# Fitting a nanobody to a ChrR-like cupin

A surface made of aromatic rings, prolines, charged side chains and exposed backbone poses a mixed chemical problem. A binder must cover the nonpolar parts while supplying partners for the polar groups it takes away from water. Here the surface is formed by strands and loops of a ChrR-like cupin domain-containing protein from Chromobacterium, and the binder is a 125-residue nanobody. All structures and binding effects are computed from modelled interfaces, not measured.

Target sequence: MDNTAPILTSSSDWHWSPTPYPGADFVWLRRNPDGGGSALLKLAKGAKLPLHQHPGTEQVFVTAGKLKVGEHVLNKGDHLFIDAHVPHTVEALQATVYLTLSETDGVELLEPGQTG

Starting nanobody: QVQLVESGGGVVQTGDSLMLSCTVSGHTDNIDAVGWFRQTPRKQREFVAAIKLRTGTTIYGNSVKGRFTVSRDNAKNMVYLRMNSLKPEDTAVYFCAVIAFLITDVEKPEFYIYWGQGTQVTVSS

Backbone model:
């Protein structure tokens, strides 16, 4: 197989893994050699990710459901760009699946009230 | 969906070395890091060491830094903990565990989603 060929990840091959956060599961679609990548997150209604930030940029695209990211409510088809070091929370207002594109590896958890 | 099995525990003397192995099997594609923790009957689990599987970055607890080394063998899906200069206070049940999500704070056991059953290490005077 040629190393330059496109790499297909079929949805029938996904293996969802839990996160430490109740009701939130994920699957990597691609992990970039230098960090970051693309992943899907699947959140049950009411599932939350705590206040955090990333050392690089993050993009969020909702494929199903309804997601609150900080003060922004995203429906299916909505996209949100989050610059490096911008604090945010995540909450699923409905059962939700979203794609995340991360520029770098890493998540820094923040204490409540550390929003800028 | 991920199973972890520790091996290599036993009874050794102060000053000895011992190597623990953690075999990781199942759906391993999403694993970010493997950590080692230890526990005695009267204490909470103590962070020992961790390795980030993609970068090879290692992190050590203060009580073992300079004496213990964590490493990995990607081809065999194994992570190792080499313990040198063992002391009686190193006596504990040792667990390996995995973080599947990108958490930078690898020292907190609540971020680890799958745990092994543990292997006993006993260091005699």
């Amino acid at each position: 197989m040629d190393n330059t060929a496109p790499i297909l990840t079929s949805s029938s091959d996904w293996h969802w893994s839990p996160t430490p956060y109740p009701g939130a599961d994920f699957v990597w679609l691609r992990r970039n050699p230098d960090g970051g990548g693309s992943a899907l997150l699947k959140l049950a209604k009411g599932a939350k990710l705590p206040l955090h930030q990333h050392p690089g940029t993050e993009q969020v695209f909702v494929t199903a459901g309804k997601l609150k990211v900080g003060e922004h409510v995203l429906n299916k088809g909505d996209h949100l760009f989050i610059d490096a070091h911008v604090p945010h929370t995540v909450e699923a207002l409905q059962a939700t699946v979203y794609l995340t594109l991360s520029e770098t590896d890493g998540v820094e958890l923040l204490e409540p009230g550390q929003t800028g | 969906q991920v199973q972890l099995v520790e091996s290599g525990g036993g009874v050794v003397q102060t000053g000895d070395s011992l190597m623990l192995s953690c075999t990781v099997s199942g759906h391993t594609d999403n694993i970010d890091a493997v950590g080692w923790f230890r526990q005695t009957p009267r204490k909470q689990r103590e962070f020992v060491a961790a390795i980030k599987l993609r970068t090879g970055t290692t992190i050590y607890g203060n009580s073992v830094k300079g004496r213990f080394t964590v490493s990995r063998d990607n081809a065999k899906n194994m992570v190792y903990l080499r313990m040198n200069s063992l002391k009686p206070e190193d006596t504990a049940v040792y667990f390996c565990a995995v973080i599947a999500f990108l958490i930078t704070d690898v020292e907190k056991p609540e971020f680890y989603i799958y745990w092994g059953q543990g292997t006993q290490v006993t260091v005699s005077s």

Residues are numbered sequentially along each chain, without an antibody numbering scheme. Swaps are always in the binder, and target residues are identified as such. Each mutant is compared with the parent sequence, meaning the best design so far.

At the start, CDR1 lies against target H15, S17, W28 and R31, CDR2 meets target R31 and N32, and CDR3 reaches across target F26 to the loops around it.

## The CDR loops along the target's strands

After I31L and I103F, the predicted affinity for the target is higher. In CDR1, leucine only grazes target R31, as isoleucine did. In CDR3, I103 rested on target Y21, whereas F103 also reaches target L49, H52, H54 and V107 and hydrogen-bonds to Y21 through its backbone. The broad ring is the likelier source of the gain, which comes despite T104 losing a hydrogen bond to target V107. This mutant becomes the parent sequence.

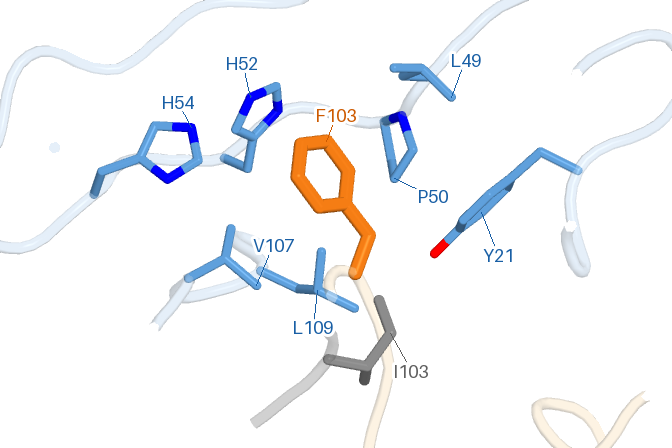
I103F near target Y21, L49, H52, H54 and V107, with the old side chain in gray, the new one in orange and target residues in blue. Throughout, dashed lines are the polar contacts of just the one model drawn; some don't hold up in repeat predictions, and the text doesn't count them.

N30D with I113F seems, in the model, to diminish affinity greatly. N30 in CDR1 hydrogen-bonds to target S17 and to the backbone of target H15 and W28. Aspartate has nearly the same shape but lacks the amide donor, and it loses these bonds, making instead a backbone bond to target R31. In CDR3, I113 spans target P18, T19 and P20, while F113 touches only P18. Either loss could matter, and neither swap is kept.

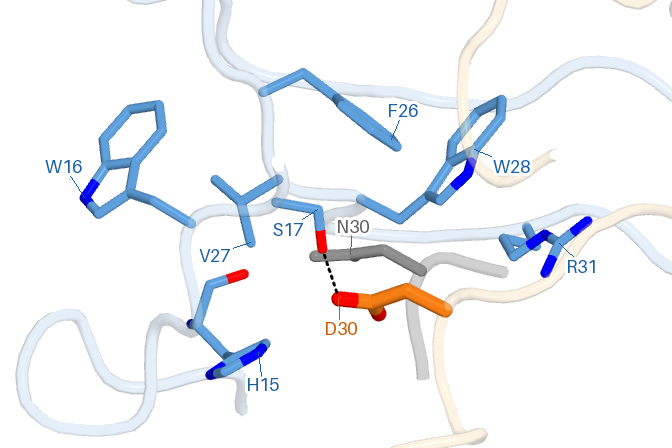
N30D beside target H15, S17, W28 and R31.

The variant with N30W, R54K, I113Y and Y114V shows sharply reduced predicted binding. The parent's N30 hydrogen bonds, the salt bridge from R54 in CDR2 to target D105, and the packing of I113 and Y114 on target P18 are all at stake. The model cannot place this mutant reliably, so no new contacts can be read and no single swap blamed.

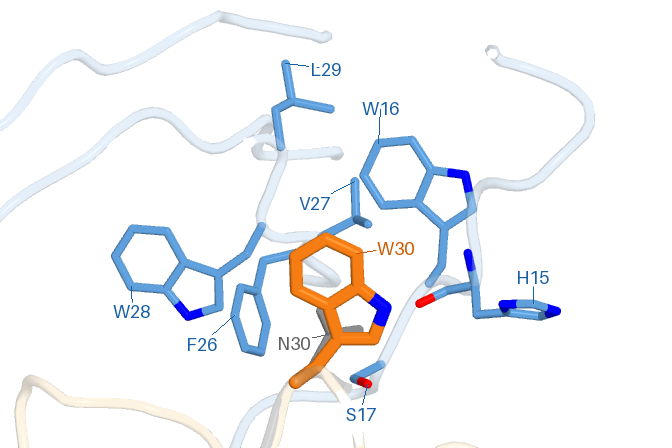
N30W near target H15, S17, F26 and W28, with the mutant laid onto the parent's pose.

With L31W, R54P, F101Y and F103N, predicted binding weakens. The nanobody shifts, and although W31 gains a backbone hydrogen bond to target R31, P54 loses the arginine's polar contacts. F101 lay among target T19, P20, Y21, F26, L41 and L49, but Y101 retains only F26, and N103 merely brushes target V107. The added polarity in CDR3 may suit this largely nonpolar patch poorly. The parent stands.

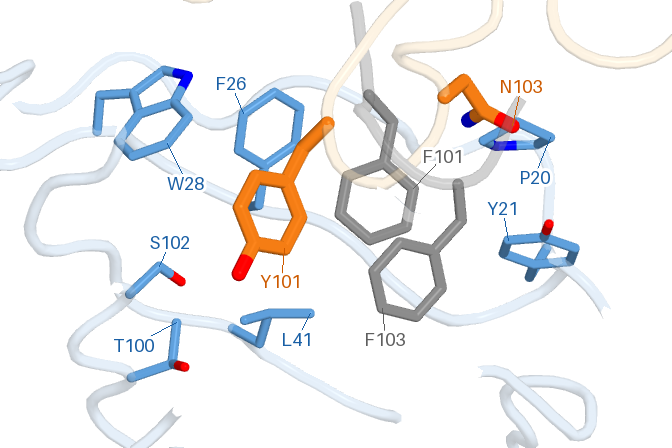
F101Y and F103N near target P20, Y21, F26, W28 and L41.

## The patch around target F26 and its borders

After F101W and L102V, the predicted affinity is about the same. Tryptophan keeps target T19, P20, F26 and L41 but gives up Y21 and L49, and valine rests on target W28 as leucine did. F103 loses its bond to target Y21 and its contact with H52. Much of the nonpolar cover survives, but without a gain the swaps are not adopted.

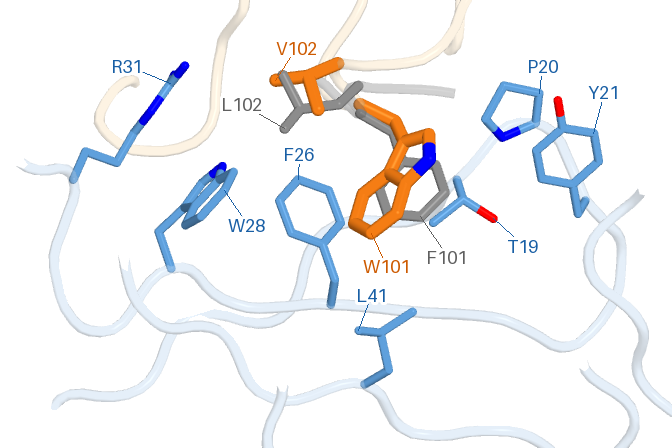
F101W and L102V among target T19, P20, Y21, F26, W28 and L41.

A100G with F101E seems to diminish modelled affinity severely. Glycine removes the methyl group that sat on target F26. Glutamate leaves the phenylalanine's patch to form a hydrogen bond with target W28 and a salt bridge with target R31, while L102 takes up contact with target F26 and L41. The new polar bonds apparently cannot repay the lost packing, and the parent is retained.

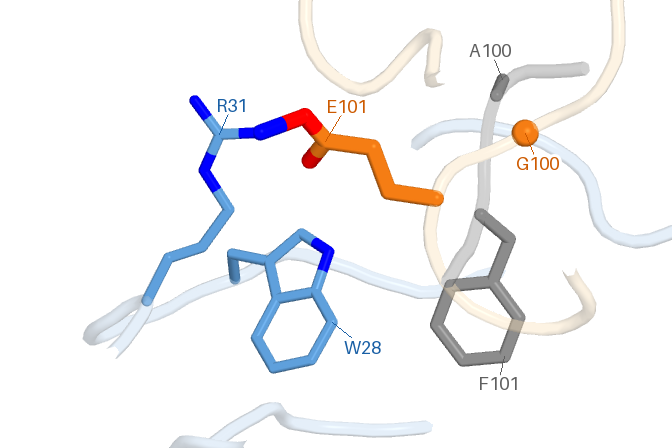
F101E and A100G with target W28 and R31, the parent laid onto the mutant's pose.

The N30Q and Y114D variant shows reduced binding in the prediction. Glutamine keeps the amide and the bond to target W28's backbone, but loses the bonds to target H15 and S17, perhaps because it is a methylene too long. Y114 lay against target P18, a favorable pairing of aromatic ring and proline, whereas aspartate finds no lasting contact. Both swaps are dropped.

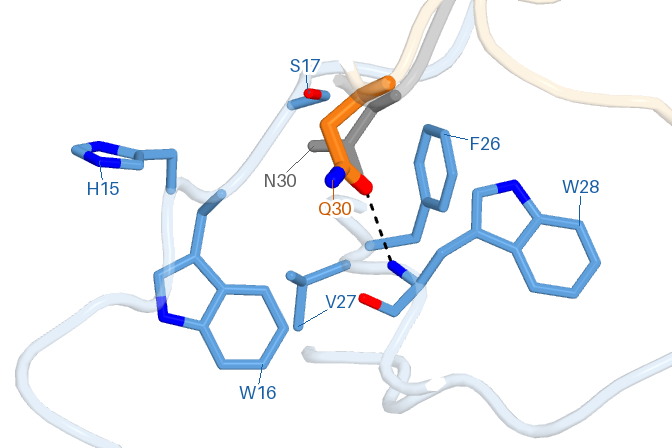
N30Q alongside target H15, S17, V27 and W28.

With I113G, predicted binding weakens. Glycine has no side chain to cover target P18, T19 and P20, and it may also loosen CDR3. Because this swap comes alone, it shows directly that position 113 contributes in the model. Isoleucine stays.

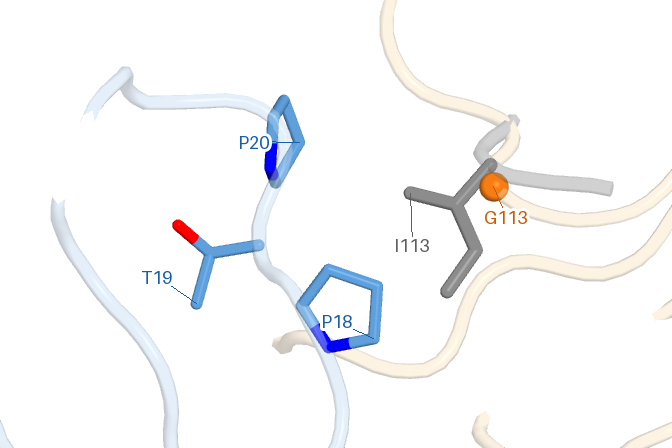
I113G opposite target P18, T19 and P20.

## Around target W28 and R31

After L31F and L102N, the computed affinity is higher. F31 makes a backbone hydrogen bond to target R31, which leucine only grazed, and N102 lies on target W28 as its predecessor did. Nearby, D29 gains a bond to target H15, F101 trades target T19, P20 and Y21 for V107, and F103 picks up P20. The benefit may come from this resettling of the loops, and cannot be assigned to either swap. This mutant is the new parent sequence.

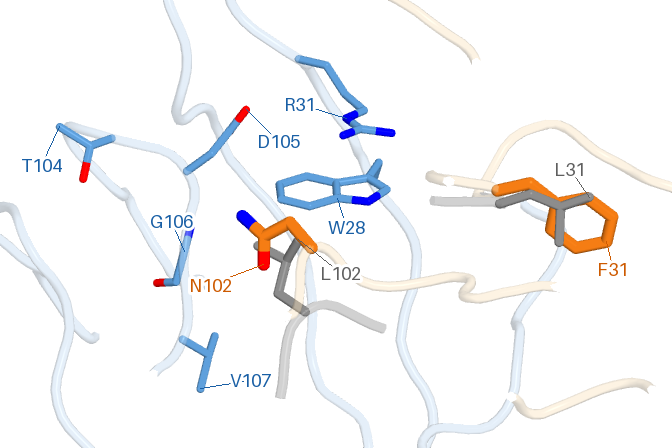
L102N and L31F near target W28, R31, G106 and V107.

Combining N30D, R54H, F111Y and Y114N seems to diminish predicted affinity greatly. Aspartate again fails to reproduce the N30 hydrogen bonds, and N114 lets go of target P18. H54 hydrogen-bonds to target R31 but forfeits the arginine's links to target N32 and D105. In CDR3, Y111 packs on target L109 just as F111 did, so the other swaps are likelier causes. None is carried forward.

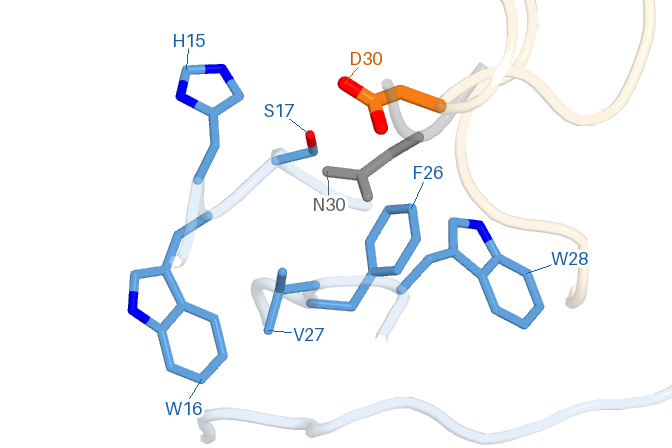
N30D facing target H15, S17, F26 and W28.

The N102S and Y114S variant shows much reduced modelled binding. The serines appear too small to replace what they remove: S102 leaves target W28 and only skims V107, while S114 loses target P18. The salt bridge from D32 to target R31 also disappears. F101 regains target T19, P20 and Y21, but that does not rescue the mutant, and the parent stays.

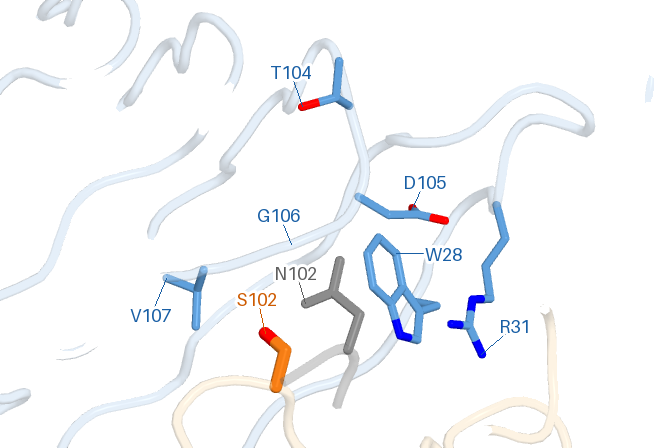
N102S near target W28, R31 and V107.

With R54W and F111H, predicted binding weakens considerably. R54 sits close to the like charge of target R31, so removing it might look helpful, but it also pairs with target D105. Tryptophan keeps the contacts with target R31 and N32 and loses that salt bridge. Meanwhile the more polar H111 leaves target L109 for P20. Either change could account for the drop, and both are discarded.

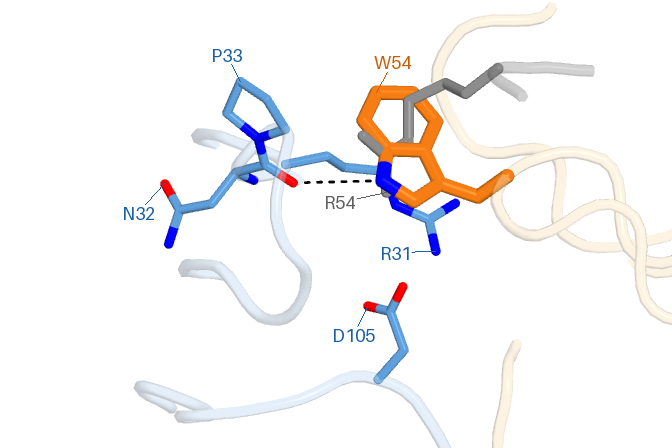
R54W beside target R31, N32, P33 and D105.

After H27F, N30M, F31Q and N102H, the predicted affinity is far lower. F27 loses the histidine's hydrogen bond and packing with target H15, M30 makes no stable contact, and Q31 hardly reaches target R31. H102 stays on target W28 and adds a backbone bond to target G106, but A100 leaves target F26. Stripping CDR1 of its hydrogen bonds probably outweighs the new bond. The parent is unchanged.

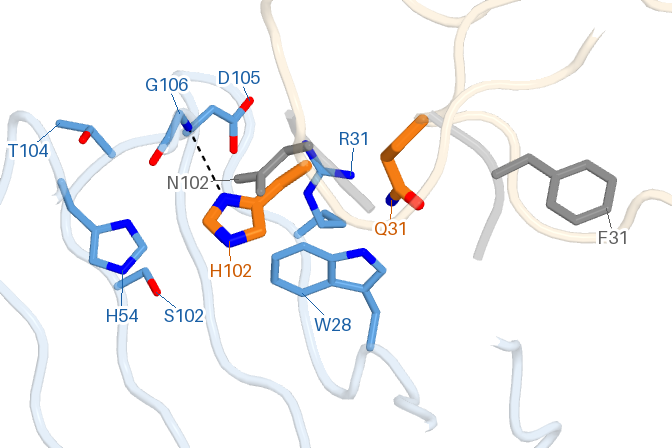
N102H and F31Q near target W28, R31, D105 and G106.

## CDR3 and the target loop from G106 to L109

F101W seems to enhance affinity in the model. The larger ring keeps the phenylalanine's contacts with target F26, W28 and V107 and extends to A39, plausibly filling the space better, although D29 loses its bond to target H15. The same swap brought no gain when paired with L102V in an earlier parent, suggesting that its value depends on its neighbors. W101 joins the parent sequence.

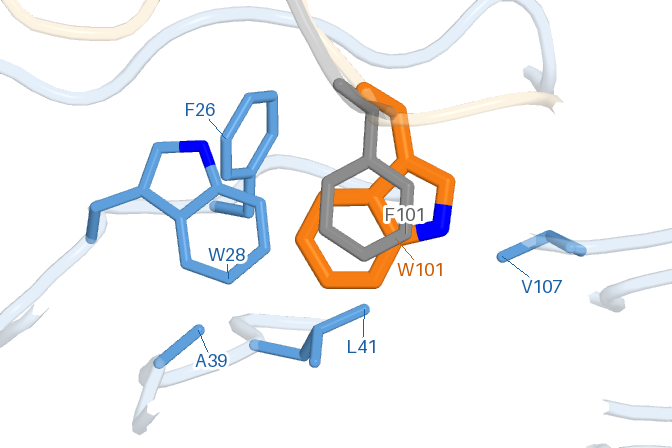
F101W among target F26, W28, A39, L41 and V107.

The N102P and F103Y variant shows reduced predicted binding. Proline preserves the packing on target W28 and a backbone bond with target V107. Tyrosine keeps target P20, Y21, V107 and L109, and even adds a hydrogen bond to Y21. These local contacts do not explain the decline, though W101 does trade target W28 and A39 for L41, and I113 loses target T19. The swaps are left behind.

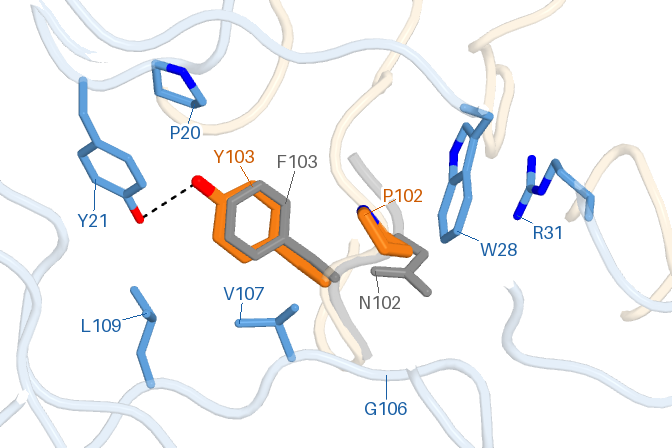
F103Y and N102P near target P20, Y21, W28, V107 and L109.

With E110L and Y114G, computed binding weakens markedly. Position 110 in CDR3 scarcely meets target P20 as either glutamate or leucine, while glycine at 114 abandons target P18. The missing ring is the more visible cause, although an effect of either swap on loop shape is possible. The parent is kept.

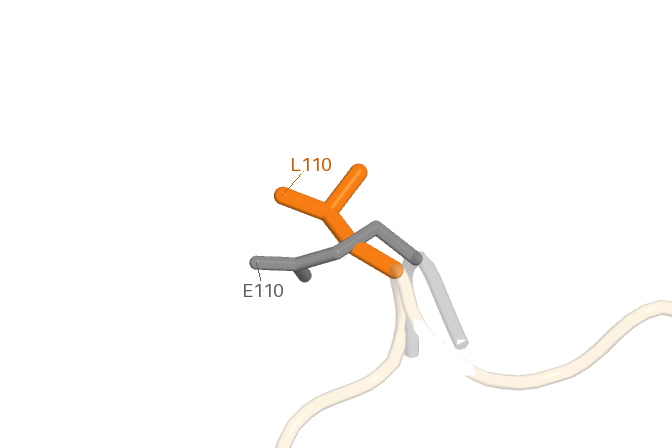
E110L, with no target residue close enough to be drawn.

After F103L, D105Q, F111L and I113V, the predicted affinity is higher. The binder's D105 had no steady partner, but Q105 packs on target L109 and hydrogen-bonds to its backbone. The smaller hydrophobic residues preserve most contacts: L103 holds target P20, V107 and L109, L111 holds L109, and V113 still spans P18 to P20. W101 gains target T19 and Y21, the latter vacated by position 103, while losing W28 and A39, and N102 also leaves W28. The glutamine is an appealing explanation, but its effect is not isolated. All four swaps are kept.

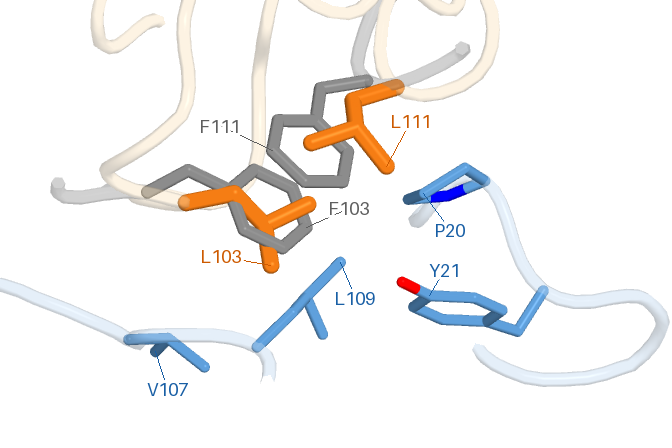
F103L and F111L beside target P20, Y21, V107 and L109.

## What this target wants

The best design is this last mutant, which differs from the start by I31F, F101W, L102N, I103L, D105Q, F111L and I113V. It is predicted to bind far better than the starting nanobody, through a confidently modelled interface.

Final sequence: QVQLVESGGGVVQTGDSLMLSCTVSGHTDNFDAVGWFRQTPRKQREFVAAIKLRTGTTIYGNSVKGRFTVSRDNAKNMVYLRMNSLKPEDTAVYFCAVIAWNLTQVEKPELYVYWGQGTQVTVSS

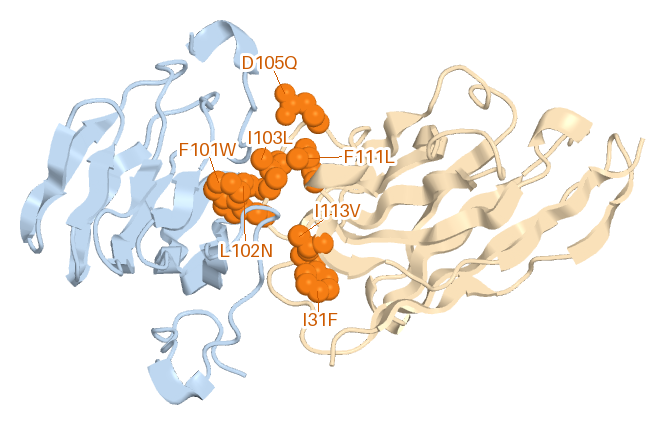
The final complex, with the target in pale blue, the binder in pale orange and side chains that differ from the start as orange spheres.

The predictions favor a nonpolar CDR3 surface with polar contacts beside it. Position 101 suits a large aromatic, ideally tryptophan in this setting, next to A100 on target F26. Phenylalanine or leucine serves at 103 and 111 against the target loop carrying V107 and L109, where N102, T104 and Q105 add hydrogen bonds to the target backbone. Target P18 to P20 is best covered by isoleucine or valine at 113 and tyrosine at 114.

On the other side, the predictions favor H27 against target H15, the short amide of N30 by target S17 and W28, and F31, D32 and R54 around target R31. Every mutant that replaces N30, R54 or Y114 fares worse, although each also carries other swaps. The same predictions argue against a charge at 101, glycine at 113, small or polar replacements at 114, and trading established packing for a new hydrogen bond or salt bridge.